The target was the barstar (barnase inhibitor) domain-containing protein from Facklamia hominis.

Target sequence: MNYILDAVYCQDLKETYDYWIDLFDLPDYTGHNLDALWDAMTDRSYSRIEVNHARLFYEQLAERGLAFLDLLGDLDRDGYHQVIIKW

Starting nanobody, numbered sequentially along the chain: QVQLQESGGGLVQAGGSLRLSCAASGYTSSSHTMGWYRQAPGKEREFVAAIHVAGVGFYADSVKGRFTISRDNAKNTVYLQMNSLKPEDTAVYYCAADLWRGDFTAYWGQGTQVTVSS

Computed backbone of the complex, before any changes:
Amino acid sequence: MNYILDAVYCQDLKETYDYWIDLFDLPDYTGHNLDALWDAMTDRSYSRIEVNHARLFYEQLAERGLAFLDLLGDLDRDGYHQVIIKW
Amino acid sequence: QVQLQESGGGLVQAGGSLRLSCAASGYTSSSHTMGWYRQAPGKEREFVAAIHVAGVGFYADSVKGRFTISRDNAKNTVYLQMNSLKPEDTAVYYCAADLWRGDFTAYWGQGTQVTVSS
């Protein structure tokens, strides 16, 4: 599966979690925290994730947005998904 | 286990420059974002700058145009070039990595003191 994660939709923390849950069809009970996203994403089949407008993570979420980029980097490094970041 | 070692702090006159370094070792690789925070006495820690492994830098508004972050991915080391220093930049500067684990809890170095005299 190929997914496009567009940071344009990540305008605050709540919207970021809601967008992520909807995009990846994650369980409704998925907690709004990075550990919960990690657990949900590592339980999924390997996929290709293209991250568009990645600078917007910082511009819209400040330093908290950088944590989402690091989580995505870990998913790729650990072999759970292929992550391609476009700036 | 991430280990962070800062260096380069010191005393400098206003308008001067310093260059901080942070070497990272351990499992956390250079594939992520590393950055700098600072804390002045009696104040909360604040974000200064960060750089992604792709070379994209991010800066707090208070340091834009004066500070430049860079990294050497082969050495897993980040650098903070601080120019046009002001007394308000006086703080302990901490290197940080692994930003997402523990719900925005980062690993910190021991800190290096930067003192800017007027």

All structures and binding effects described here were predicted by computer, and none was measured.

## Candidate 1: Y27N+F58V

The binder's Tyr27 in CDR1 had no stable target contact, while Phe58 in CDR2 lay against the target's Tyr58, Leu66 and Trp87. The candidate was expected to be a much weaker binder than its parent, the starting design. Asn27 made no contact either, and Val58 reached only the target's Tyr58. Losing the broad aromatic ring was the likelier cause, though the replacements were not separated here.

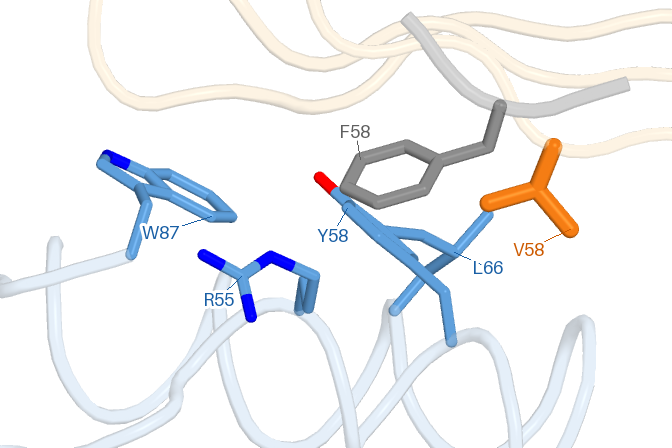
F58V near target Arg55, Tyr58, Leu66 and Trp87, with the old side chain gray, the new one orange and target residues blue. These views use one predicted model apiece and draw its polar contacts as dashes; some don't hold up in repeat predictions, and the text doesn't count them.

## Candidate 2: L99N

Leu99 in CDR3 rested on the target's Leu66 and Ala67, and its backbone hydrogen-bonded to Asp70. The calculation favored the replacement, and this candidate became the parent. Asn99 held no lasting target contact, and the binder's Phe47 lost touch with target Leu66, so the contacts did not explain the gain.

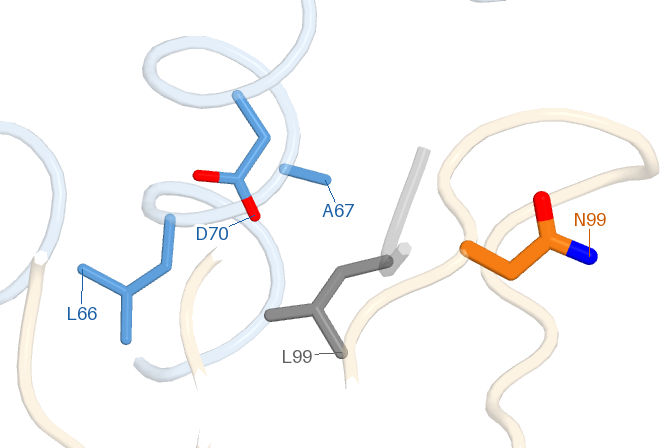
L99N beside target Leu66, Ala67 and Asp70.

## Candidate 3: S31G

Ser31 in CDR1 formed a hydrogen bond with the target's Asp74. Glycine was predicted to be tolerated, without advantage, and the parent was kept. Gly31 only grazed target Asp70, Asp74 and Arg77, suggesting that the serine's bond contributed little.

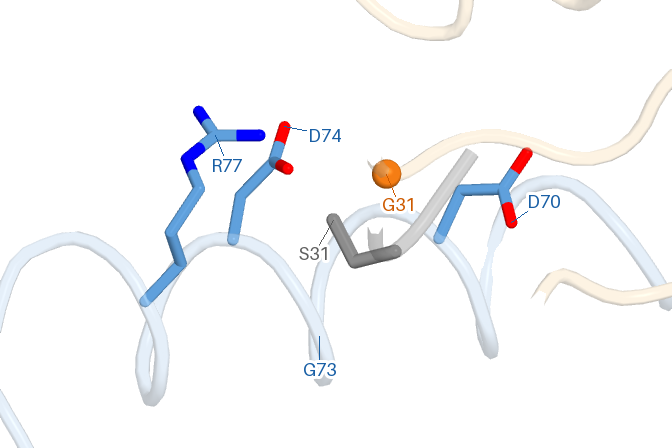
S31G with target Asp70, Gly73, Asp74 and Arg77.

## Candidate 4: F58L

The parent's Phe58 spanned the target's Arg55, Tyr58, Leu66 and Trp87. This candidate ranked far lower and was dropped. Leu58 retained Arg55 and Trp87 but lost the other partners, and the backbone bond from binder Tyr59 to target Tyr58 disappeared. As with valine, a smaller aliphatic side chain seemed unable to cover the whole patch.

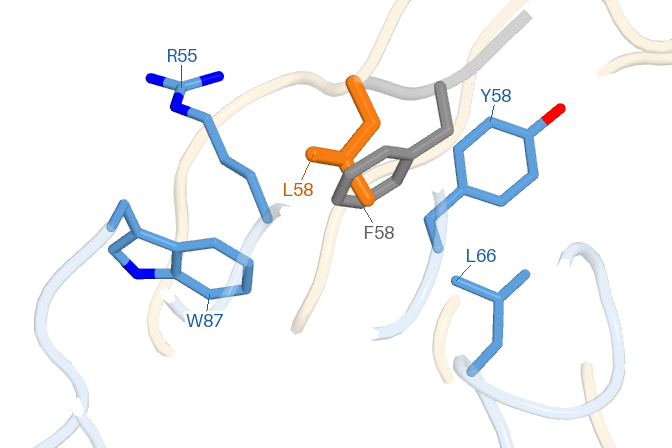
F58L among target Arg55, Tyr58, Leu66 and Trp87.

## Candidate 5: A106K

Ala106 in CDR3 had no persistent contact with the target. With lysine there, the nanobody was more likely to bind, by the model, and the replacement was carried forward. Lys106 also stayed clear of the target. Added positive charge may have suited this acidic protein at a distance, but no contact accounted for the result.

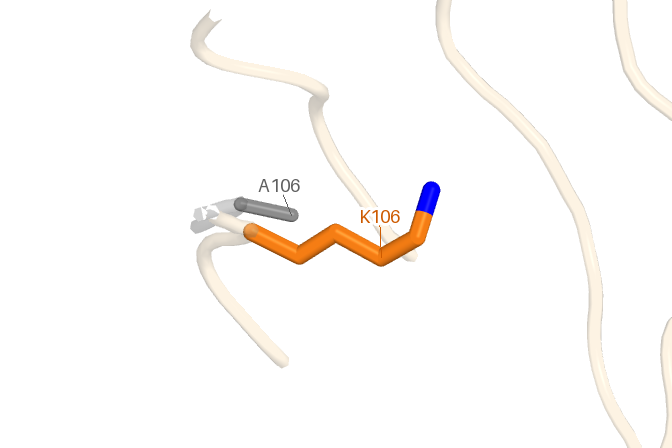
A106K, with no target residue near enough to draw.

## Candidate 6: T33S

Thr33 in CDR1 touched the target's Leu66 and hydrogen-bonded to Asp70 through both backbone and side chain. Serine was disfavored by the calculation, so threonine stayed. Ser33 preserved all these contacts, leaving the cause unclear. Threonine's methyl group may have improved the fit or steadied the hydroxyl.

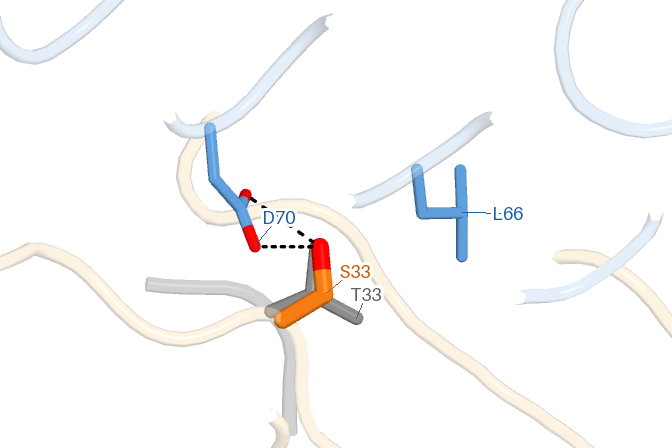
T33S next to target Leu66 and Asp70.

## Candidate 7: V56I+D98L

Val56 in CDR2 leaned on the target's Trp87, and Asp98 in CDR3 sat close to the similarly charged target Asp70. The candidate was expected to be a stronger binder and became the new parent. Ile56 kept the Trp87 contact, Leu98 met target Leu66, and framework Tyr37 gained packing and a hydrogen bond with target Glu63. Relief of charge repulsion was a plausible reason, although this pair alone could not assign the credit.

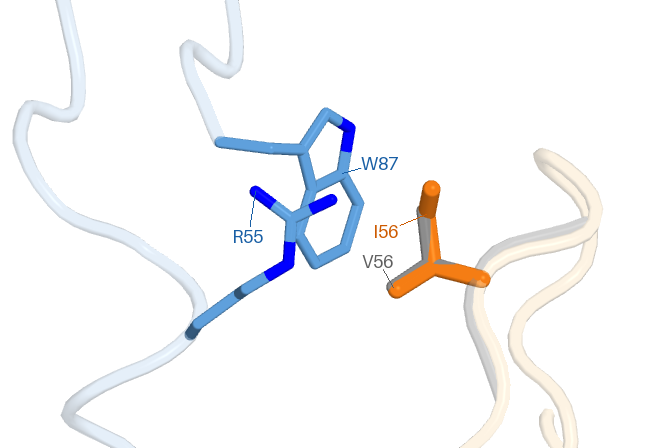
V56I near target Arg55 and Trp87.

## Candidate 8: S31G

In the current parent, Ser31 hydrogen-bonded to the target's Arg77. The candidate ranked about level and was not adopted. Gly31 merely brushed target Asp74 and Arg77. The hydroxyl thus appeared dispensable with either bonding partner.

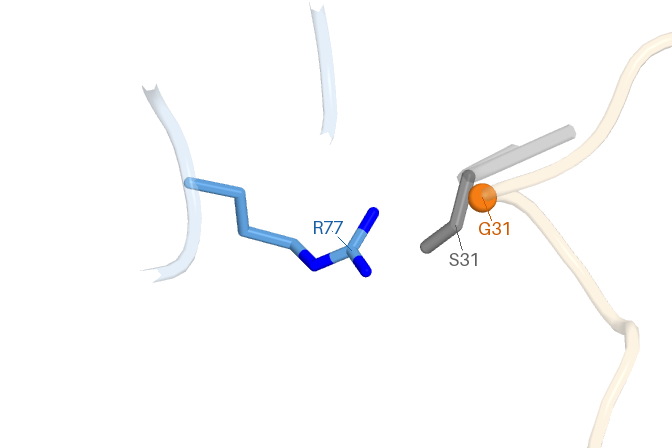
S31G beside target Arg77.

## Candidate 9: I56V

Ile56 lay against the target's Trp87. Returning to valine made no appreciable difference to predicted binding, and the parent kept isoleucine. Val56 made the same contact. Because Leu98 was still present, this pointed to D98L as the source of the gain in candidate 7.

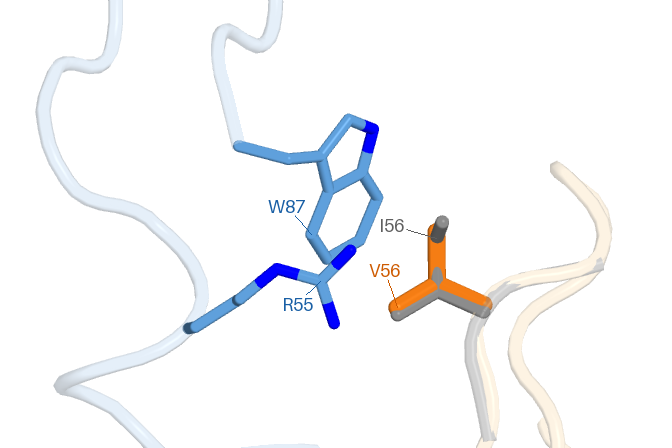
I56V with target Arg55 and Trp87.

## Candidate 10: H52Y

His52 in CDR2 also rested on the target's Trp87. The calculation neither favored nor disfavored tyrosine, and the parent stood. Tyr52 touched target Leu69, Asp70, Ile85 and Trp87 and hydrogen-bonded to the Leu69 backbone. The wider contact brought no predicted benefit, perhaps because burying the larger polar ring had an offsetting cost.

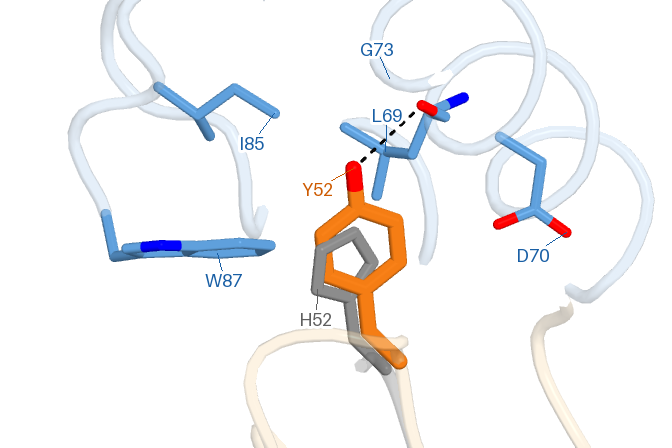
H52Y among target Leu69, Asp70, Gly73, Ile85 and Trp87.

## Candidate 11: W100G

Trp100 in CDR3 nestled among the target's Leu34, Trp38, Ala67, Asp70 and Leu71 and hydrogen-bonded to Asp74. The replacement was predicted to be severely damaging and was discarded. Gly100 offered only a backbone bond to target Asp70, and binder Asp103 lost contacts with target Asn33 and Arg64. The indole probably anchored the loop by filling a largely hydrophobic site while donating a hydrogen bond at its edge.

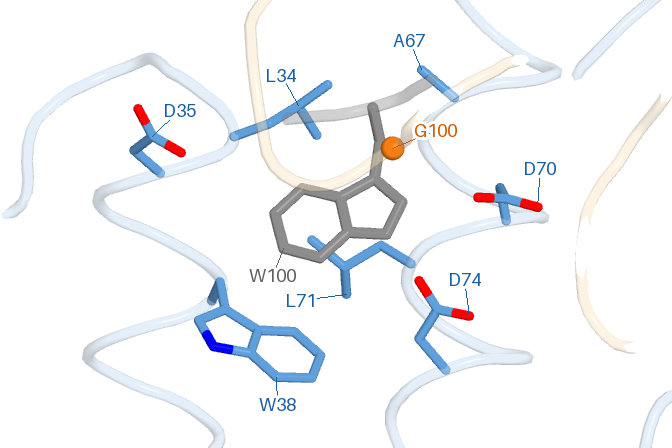
W100G with target Leu34, Asp35, Trp38, Ala67, Asp70, Leu71 and Asp74.

## Candidate 12: Y59S

Tyr59 in CDR2 used its backbone to hydrogen-bond to the target's Tyr58. Serine was predicted to be tolerated but no better, so the parent was unchanged. Ser59 kept the bond, as expected for a main-chain interaction. Binder Leu98 lost its contact with target Leu66 at no evident cost, hinting that D98L had helped mainly by removing a charge.

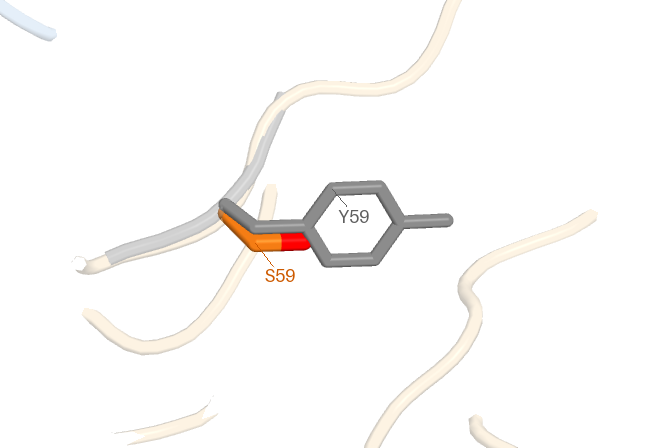
Y59S, with no target residue within drawing range.

## Candidate 13: A54Y+D103W

Ala54 in CDR2 scarcely reached the target's Trp87. Asp103 in CDR3 touched target Asn33, made backbone-mediated hydrogen bonds with Leu34, Asp35 and Arg64, and formed a salt bridge with Arg64. By the model, the candidate was far less likely to bind, and it was set aside. Tyr54 settled against target Ile85 and Trp87, whereas Trp103 only skimmed Arg64. Loss of the polar network was the more probable cause, but neither replacement was tested alone.

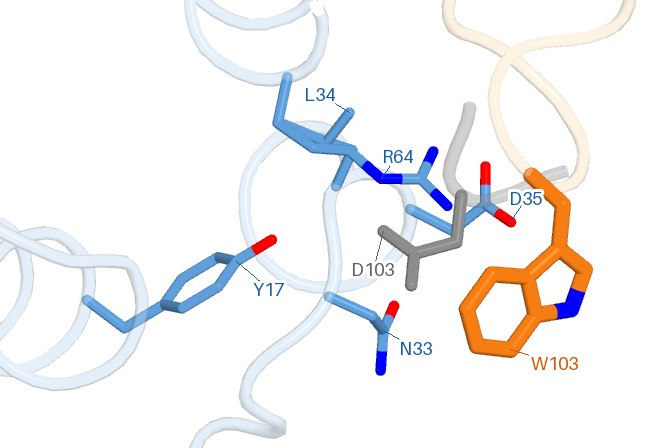
D103W near target Tyr17, Asn33, Leu34, Asp35 and Arg64.

## Candidate 14: F104R

Phe104 in CDR3 lay across the target's Glu63, Arg64 and Ala67. Arginine was strongly disfavored by the calculation and was not kept. Arg104 found no stable partner, and binder Thr33 lost its backbone bond to target Asp70, suggesting a wider shift. This helical surface apparently suited a flat nonpolar ring, despite its charged residues.

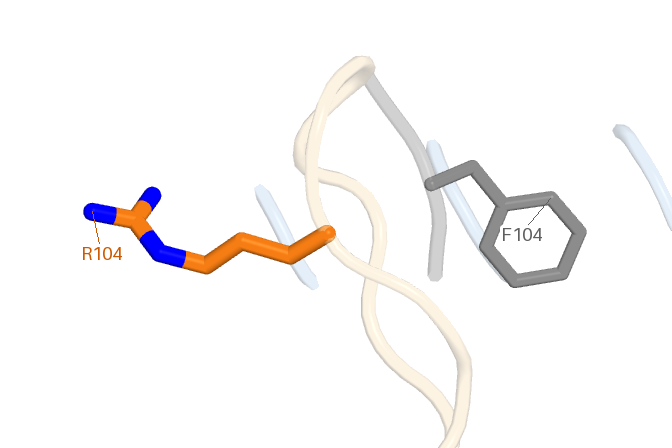
F104R, with the old binder overlaid on the new pose and no target residue close enough to draw.

## Candidate 15: I56Y+F104N

Ile56 contacted the target's Trp87, and Phe104 covered target Glu63, Arg64 and Ala67. The pair ranked lower than the parent, which was retained. Tyr56 added a contact with target Arg55, but Asn104 hardly touched the ring's former partners, and the backbone bonds of binder Tyr59 and Gly102 were lost. This again fitted a need for nonpolar packing at position 104, although the effect of Tyr56 could not be separated.

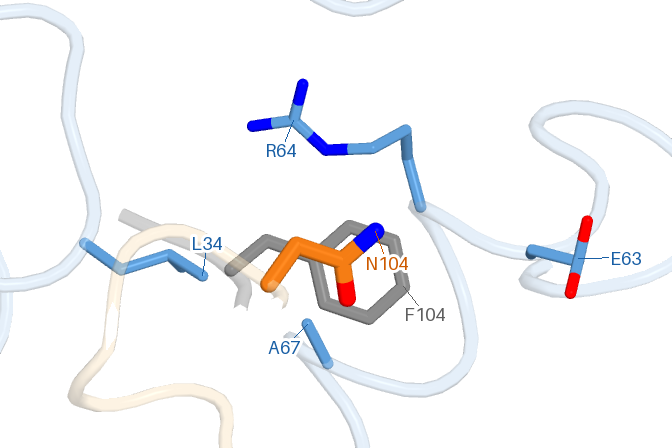
F104N beside target Leu34, Glu63, Arg64 and Ala67.

## Candidate 16: H32F

His32 in CDR1 made only glancing contact with the target's Asp70. The candidate was expected to bind about as well as the parent and did not replace it. Phe32 was equally peripheral, which probably explained why the ring's polarity mattered little.

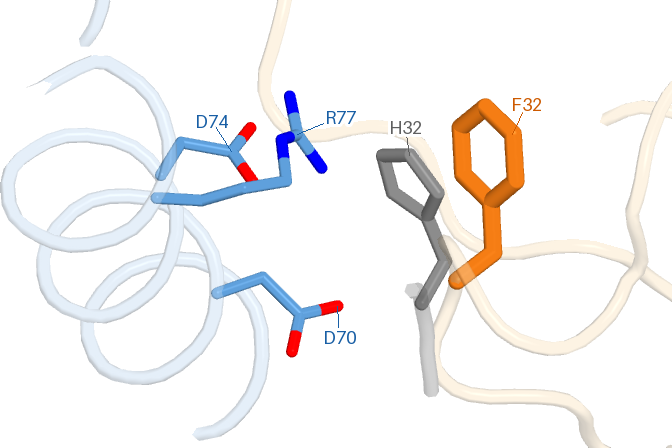
H32F with target Asp70, Asp74 and Arg77.

## Candidate 17: G102T

Gly102 in CDR3 made a backbone hydrogen bond to the target's Asp35. Threonine was predicted to be highly damaging, and the parent remained. Thr102 had no lasting contact, and neighboring Asp103 lost its hold on target Asn33 and Leu34. The loop probably needed glycine's small size or backbone freedom to sit closely here.

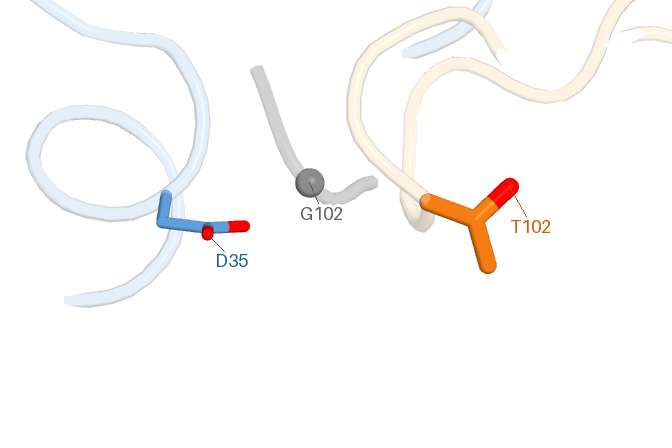
G102T next to target Asp35.

## Final design and the target's preferences

The best design was candidate 7, carrying V56I+D98L+L99N+A106K. It ranked far higher than the starting nanobody, and its interface was predicted with confidence.

Final sequence: QVQLQESGGGLVQAGGSLRLSCAASGYTSSSHTMGWYRQAPGKEREFVAAIHVAGIGFYADSVKGRFTISRDNAKNTVYLQMNSLKPEDTAVYYCAALNWRGDFTKYWGQGTQVTVSS

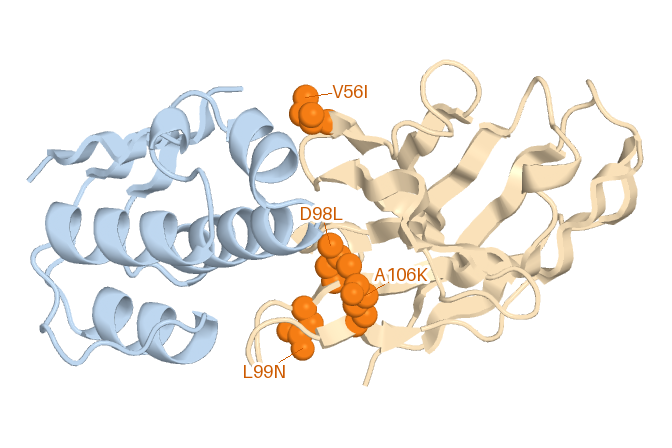
The final complex, with the target pale blue, the binder pale orange and side chains that differ from the start as orange spheres.

The predictions favored aromatic anchors on the binder: Trp100 in the site lined by target Leu34, Trp38, Ala67 and Leu71, Phe58 across target Arg55, Tyr58, Leu66 and Trp87, and Phe104 over target Glu63, Arg64 and Ala67. They also favored glycine at binder position 102 against target Asp35, threonine over serine at 33 against target Asp70 and, less certainly, aspartate at 103 paired with target Arg64. Binder Arg101 formed a salt bridge with target Asp74 but was never varied.

The predicted gains came with an uncharged residue at binder position 98, asparagine at 99 and lysine at 106, the last two without direct contacts. Positions 31, 32, 52, 56 and 59 tolerated the single replacements tried, with no predicted benefit. The calculations argued against shrinking the aromatic anchors, placing a polar side chain at 104, adding bulk at 102, or leaving an acidic side chain at 98 beside the target's Asp70.